# Nanobody substitutions against a MarR family regulator

The target was a MarR family transcriptional regulator, or possibly one domain of it. Its binding site combined a helical surface, rich in acidic side chains, with largely hydrophobic strand residues. The binder was a 126-residue nanobody.

Target sequence: MKARPEFRDRAEVDVTVLDALVGRPDDGMTVLELRAHVDADIDDIEDALSNLKADGLIDVNDEGGTLRIYPADRVVPDPTEQPETERSVIDSIRDRLGL

Starting nanobody: QVQLQESGGGLVQAGGSLTLSCAVSGLTSSVRAMGWFRQAPGKEREFVAAISLIFDVTYYTDSVKGRFTISRDNAKNTVFLQMNSLKPEDTAVYYCAAARYSFVINIGRESDYDYWGQGTQVTVSS

Co-folded model of the target and the binder:
């Protein structure tokens, strides 16, 4: 699962980190887990986290002395949600059919 | 090339309060965590408190929880340690330290900190 399109116009490492988080939005990830999932060095990952935090796209929680990073809700697509363009087309078809 | 300057140390009576400051200069974009350590006479240097500069999450050693507060001022690149309800056992040289990686703050291991200040003496009289 990938971050919603409006959040993807940024550095490639930022998007890759954000997509890794969106793939497990309820579990979160540590920095070391991100390092294992993202093909970037740790300095680039830390910079990406700083950029994403500054833009309000991630949050952190301290769970038993371990910092876990989560995507903000607005970044995560609903699994049942279709892109807005596709949803708009579907709604238009329904209206024309009188359903 | 990060430089750290501590200030605010001194002599205080037990039960008193003191605020330590640490000014951070140089290549500050590479610093993602800050911490305070202390060393009492004849003892090893020990972790006191840390803060992530990315997430503003804080961590404290048990003996200072509820009495000490670490905070920062982004506009001035300054980190503070507010020390309340001071005890003679808090007497030590206090060191400011900086780390490149934000994930070290909950470990309390001095080898994870890359830059160090000269230390400032805090003396708590009984």
């Amino acid at each position: 699962m990938k971050a919603r399109p409006e959040f993807r116009d940024r550095a490639e490492v930022d998007v890759t980190v954000l997509d890794a988080l969106v793939g497990r939005p309820d579990d979160g990830m540590t920095v070391l887990e991100l390092r294992a999932h993202v093909d970037a060095d740790i300095d680039d990952i830390e910079d990406a986290l700083s950029n994403l935090k500054a833009d309000g796209l991630i949050d952190v929680n301290d769970e038993g002395g371990t910092l876990r990073i989560y995507p903000a809700d607005r970044v995560v697509p609903d699994p049942t949600e279709q892109p807005e363009t596709e949803r708009s087309v579907i709604d238009s078809i329904r209206d024309r059919l009188g359903l | 090339q990060v430089q750290l300057q501590e200030s605010g140390g001194g002599l205080v009576q037990a039960g008193g309060s003191l605020t330590l400051s640490c000014a951070v200069s140089g290549l500050t974009s590479s610093v993602r965590a800050m911490g305070w350590f202390r060393q009492a006479p004849g003892k090893e240097r020990e972790f006191v408190a840390a803060i992530s500069l990315i997430f503003d999450v804080t961590y404290y050693t048990d003996s200072v929880k509820g009495r000490f507060t670490i905070s920062r001022d982004n506009a001035k690149n300054t980190v503070f340690l507010q020390m309340n309800s001071l005890k003679p056992e808090d007497t030590a040289v206090y060191y400011c330290a900086a780390a490149r990686y934000s994930f070290v703050i909950n470990i309390g291991r001095e080898s994870d900190y890359d830059y160090w200040g000269q230390g400032t003496q805090v003396t708590v009289s009984s």

Numbering ran sequentially along each chain, without an antibody scheme. All structures and changes in binding reported here were predicted, not measured. Every substitution was in the nanobody, and each variant was compared with its parent sequence, the best design up to that point.

## The edge and centre of the interface

In terms of predicted binding, S52N+D112E was an improvement over the starting sequence, and it became the parent. In CDR2, N52 grazed target L67, which serine had not steadily reached, while CDR3 position 112 stayed out of contact. Nanobody Y101 and F103 gained hydrogen bonds to target D43 and E46, respectively, but other contacts, including the salt bridge from nanobody R32 to D43, were lost. No single change clearly explained the gain.

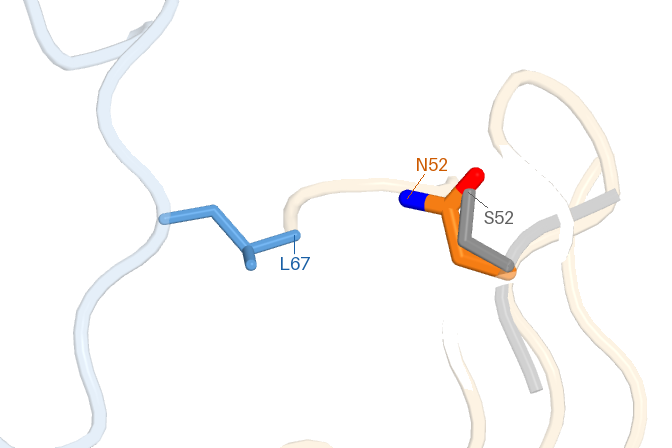
S52N beside target L67, with the old side chain in gray, the new one in orange and target residues in blue. Throughout, dashed lines are the polar contacts of just the one model drawn; the description keeps to bonds found in a majority of the models.

The predicted outcome of V57F+F103N was a large loss of binding. V57 in CDR2 had rested against target L67, and F103 in CDR3 had covered a hydrophobic patch including target V31, L49, L67 and I69. The variant could not be placed reliably on the target. A small polar asparagine probably suited that patch poorly, although added bulk at 57 may also have mattered.

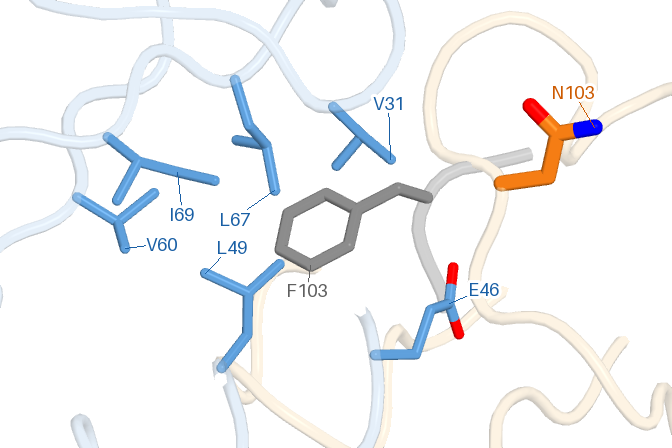
F103N with target V31, E46, L49, V60, L67 and I69.

For S30R+V104L+I105E, binding was predicted to improve, and all three substitutions were kept. Neither position 30 in CDR1 nor 104 and 105 in CDR3 touched the target steadily, before or after. Nanobody F103 lost its backbone hydrogen bond to target E46, so the contacts left the gain unexplained.

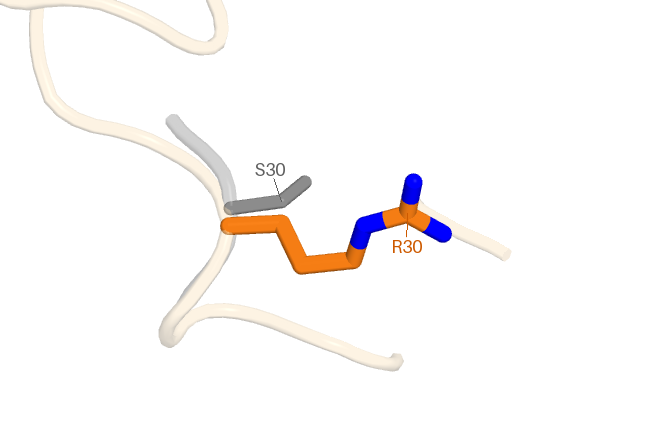
S30R, with no target residue close enough to be drawn.

## The target helix from I42 to K53

The Y101W+S102T variant was expected to be much less able to bind. In CDR3, tryptophan kept the tyrosine's packing against target I42 but lost its contact with E46 and its hydrogen bond to D43. Threonine retained the backbone hydrogen bond to target E46, but the serine's side-chain bond gave way to simple packing. The extra bulk may have disturbed the loop's fit against the helix.

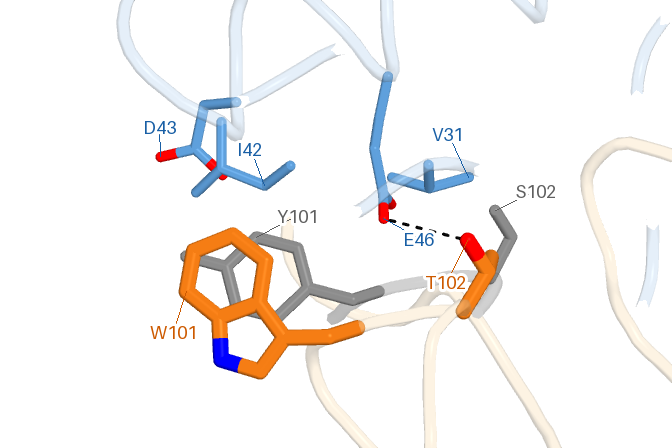
Y101W+S102T with target V31, I42, D43 and E46.

R32G+F55W was a large step backward in modelled binding. Glycine in CDR1 removed the arginine's salt bridge to target D47 and hydrogen bond to S50. In CDR2, tryptophan still lay against target K53, I58, D59 and V60, as phenylalanine had, but no longer reached I69. Nanobody R30 picked up a salt bridge to D47, which apparently did not compensate.

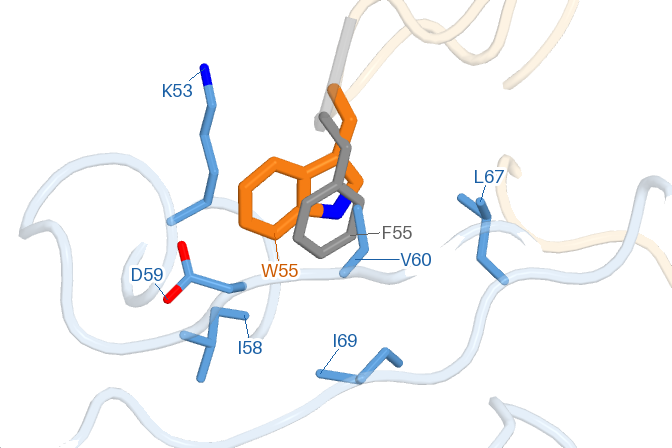
F55W with target K53, I58, D59, V60, L67 and I69.

The computed outcome of I54V+I107P was a gain in binding, and both were carried forward. The shorter valine in CDR2 kept contact with target K53 but gave up L49 and S50, while CDR3 position 107 remained out of contact. Nanobody R32 regained its salt bridge to target D43, and F103 exchanged target L49 for V60. Either these shifts or a proline-stiffened loop might have helped.

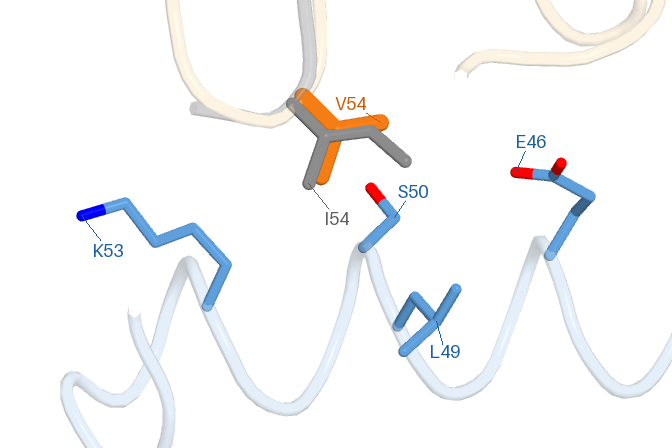
I54V with target E46, L49, S50 and K53.

With R32F+Y101S+F103N, predicted binding deteriorated sharply, and no dependable complex emerged. Phenylalanine could not replace the arginine's salt bridges to target D43 and D47. Small polar residues also displaced the rings that had covered target I42 and the hydrophobic patch, so charge pairing and packing probably suffered together.

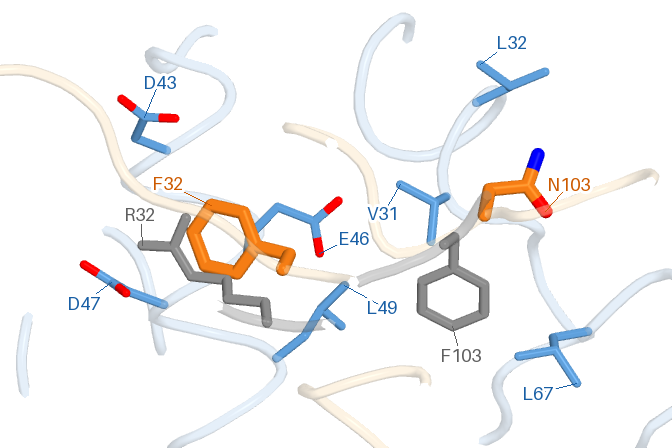
F103N+R32F with target V31, L32, D43, E46, D47, L49 and L67.

The R32H+Y101K variant was predicted to be less able to bind. Histidine, shorter than arginine and mostly uncharged, still touched target E46 but lost the salt bridges to D43 and D47. Lysine kept the contact with target I42 but brought a positive charge close to target R35, where repulsion was likely.

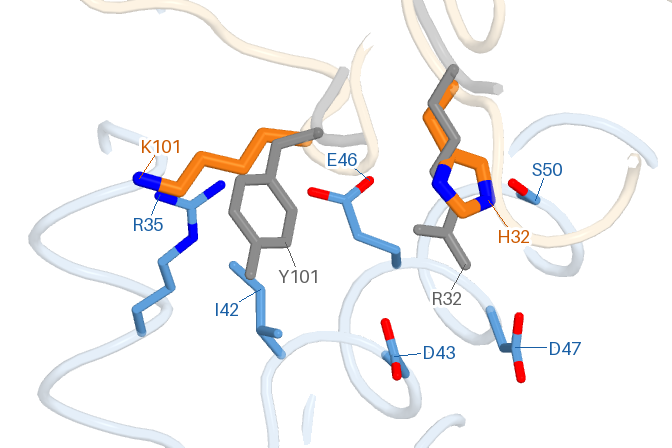
Y101K+R32H with target R35, I42, D43, E46, D47 and S50.

## CDR2 at the strands and CDR3 at the helix

In predicted binding, F55E+V57Y fell far behind the parent sequence, and its placement was uncertain. Glutamate replaced a ring that had packed along target I58, D59 and V60, a setting probably unfriendly to negative charge. Tyrosine may also have been too large for the valine's place against target L67.

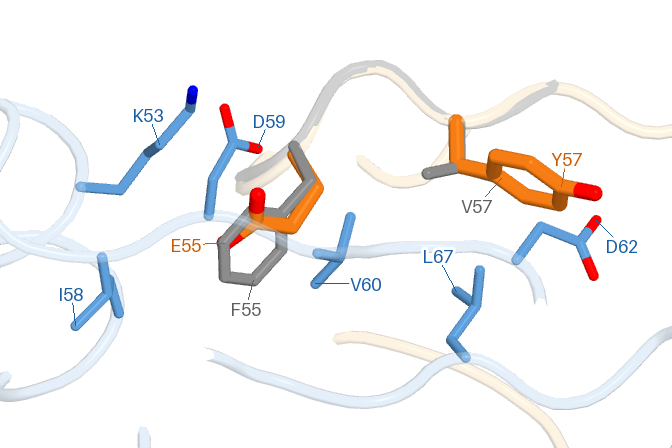
F55E+V57Y, laid onto the earlier design's pose, with target K53, I58, D59, V60, D62 and L67.

The expected outcome of V57P+Y101N was a severe loss of binding, with no trustworthy bound arrangement. Proline may have distorted the CDR2 backbone beside target L67, and asparagine offered less nonpolar surface than tyrosine for target I42.

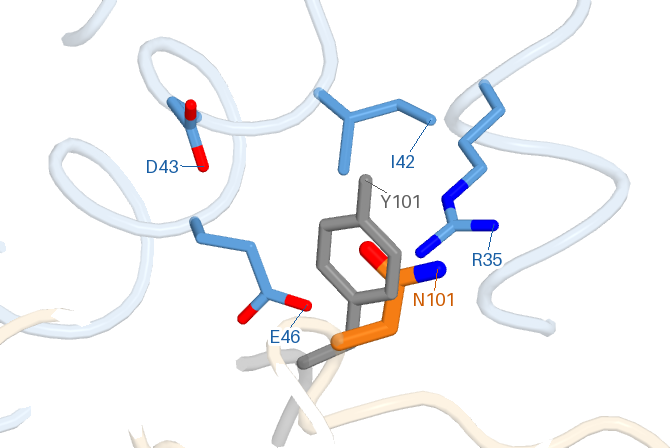
Y101N with target R35, I42, D43 and E46.

For F55L+R100N+S102D, modelled binding dropped steeply, and the complex could not be modelled with confidence. Leucine offered the target strand less surface than phenylalanine, and asparagine could not keep the salt bridge from CDR3 R100 to target D43. Aspartate replaced a hydrogen-bond donor to target E46 with a probably repulsive like charge.

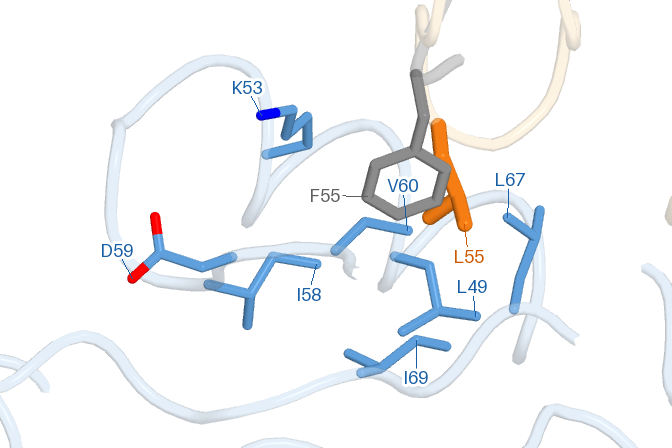
F55L with target L49, K53, I58, D59, V60, L67 and I69.

## The acidic surface and its neighbours

The R32N+R100N+S102R variant was expected to bind far less well and had no reliable placement. It removed the arginines paired with target D43 and D47. The new arginine matched target E46 in charge but may have been too long for the space where serine had bonded.

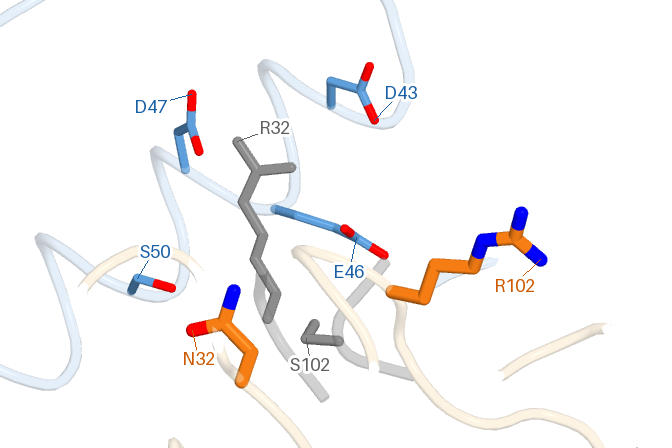
S102R+R32N with target D43, E46, D47 and S50.

V54I+Y101L+R109D was a predicted improvement and became the parent sequence. Restoring isoleucine added target L49 and S50 back to the K53 contact. Leucine packed against target I42 as tyrosine had, suggesting that a ring was unnecessary there. CDR3 position 109 stayed out of contact, while nanobody R30 now touched target D43. Since valine at 54 had also appeared in a predicted gain, isoleucine could not be given the credit.

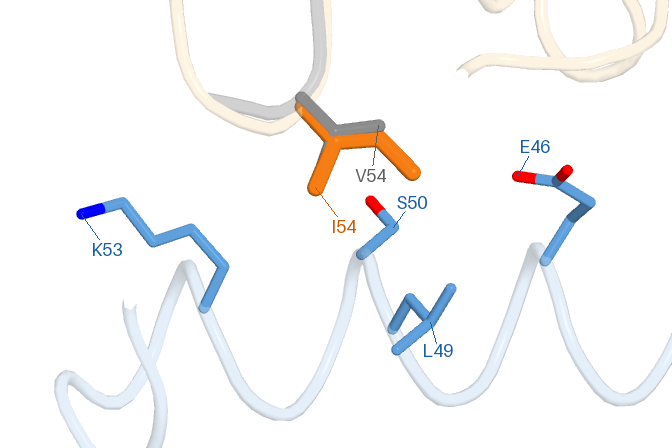
V54I with target E46, L49, S50 and K53.

The computed outcome of R32M+R100S+L101Q was a loss of binding. Methionine still touched target E46, serine only brushed it, and glutamine kept leucine's contact with target I42. The arginines' salt bridges to target D43 and D47 disappeared, which was the most plausible cause.

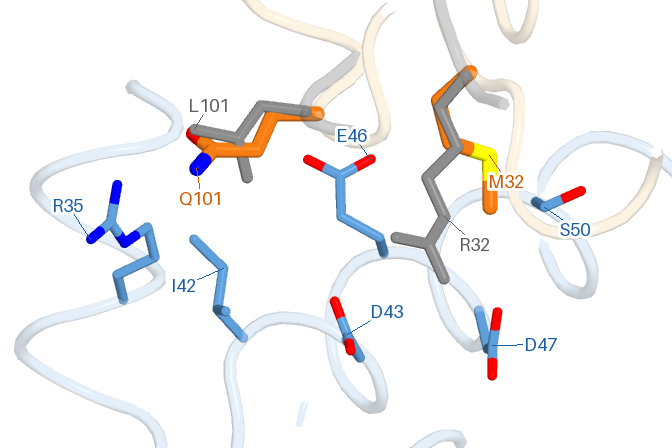
R32M+L101Q with target R35, I42, D43, E46, D47 and S50.

## The hydrophobic contacts

With R32F+F103K, binding was predicted to deteriorate greatly, and no convincing complex was found. Position 32 again lost the charge that paired with target D43 and D47. Lysine put a charge where phenylalanine had met target V31, V60, L67 and I69, and burying it there would probably be costly.

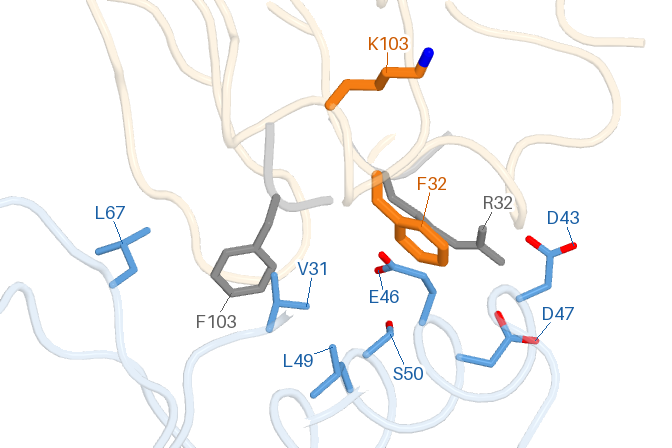
F103K+R32F, laid onto the earlier design's pose, with target V31, D43, E46, D47, L49, S50 and L67.

The I54M+F55M+R100K variant was expected to be much less able to bind, and its position on the target was unresolved. Hydrophobicity and charge were preserved, so shape may have mattered. Flexible methionines replaced the branched chain against target L49, S50 and K53 and the flat ring along I58 to V60. Lysine lacked arginine's broad hydrogen-bonding tip for target D43.

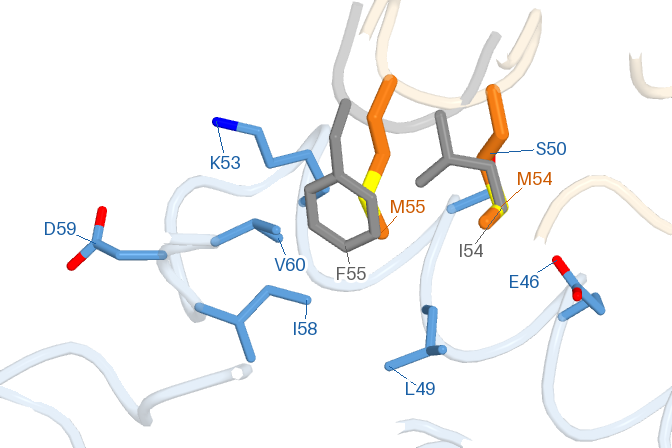
I54M+F55M with target E46, L49, S50, K53, I58, D59 and V60.

In modelled binding, V57P+L101Y+F103Y was a major step backward. Proline kept the contact with target L67, and Y101, present in earlier parents, kept target I42. Y103 held on to target V31 and reached L32, but left V60, L67 and I69. Its hydroxyl may have been unwelcome in that patch, although proline's effect could not be separated.

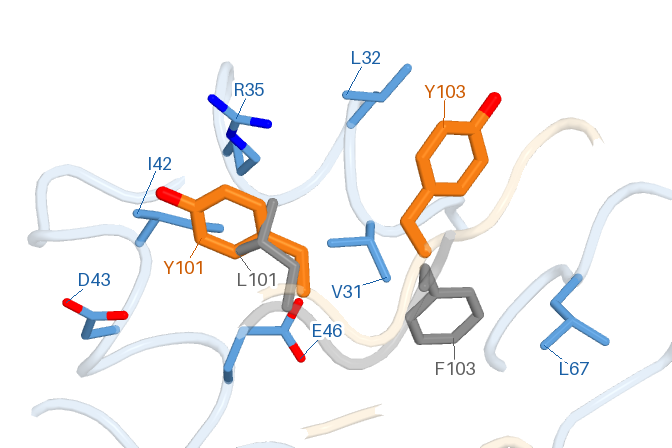
F103Y+L101Y with target V31, L32, R35, I42, D43, E46 and L67.

## The final design and the target's preferences

The best design carried S30R+S52N+Y101L+V104L+I105E+I107P+R109D+D112E. It was predicted to bind far better than the starting nanobody, with a confidently modelled interface.

Final nanobody: QVQLQESGGGLVQAGGSLTLSCAVSGLTSRVRAMGWFRQAPGKEREFVAAINLIFDVTYYTDSVKGRFTISRDNAKNTVFLQMNSLKPEDTAVYYCAAARLSFLENPGDESEYDYWGQGTQVTVSS

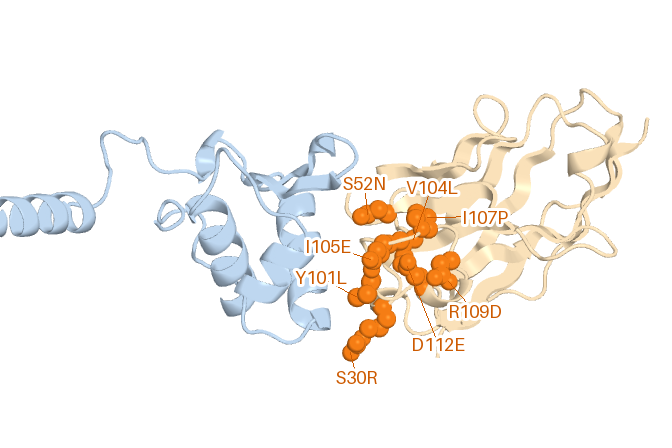
The whole final complex, with the target in pale blue, the nanobody in pale orange and side chains differing from the start as orange spheres.

Because substitutions always came in groups, preferences at single positions remained inferences. On the acidic helix, the predictions favored nanobody R32 against target D43 and D47, and R100 against D43, which R30 also paired with in the final model. They favored a small hydrogen-bonding serine at nanobody 102 for target E46, and leucine or tyrosine at 101 for target I42.

On the more hydrophobic surface, the predictions favored nanobody F103 against target V31, V60, L67 and I69, and F55 against K53 and I58 to V60. Compact branched residues suited the adjoining positions: isoleucine or valine at nanobody 54 for target K53, and valine at 57 for L67.

The predictions argued against replacing R32, R100, F55 or F103, even with similar residues. They also disfavored rings or proline at nanobody 57, larger or charged residues at 102, and tryptophan, small polar residues or positive charge at 101, beside target R35.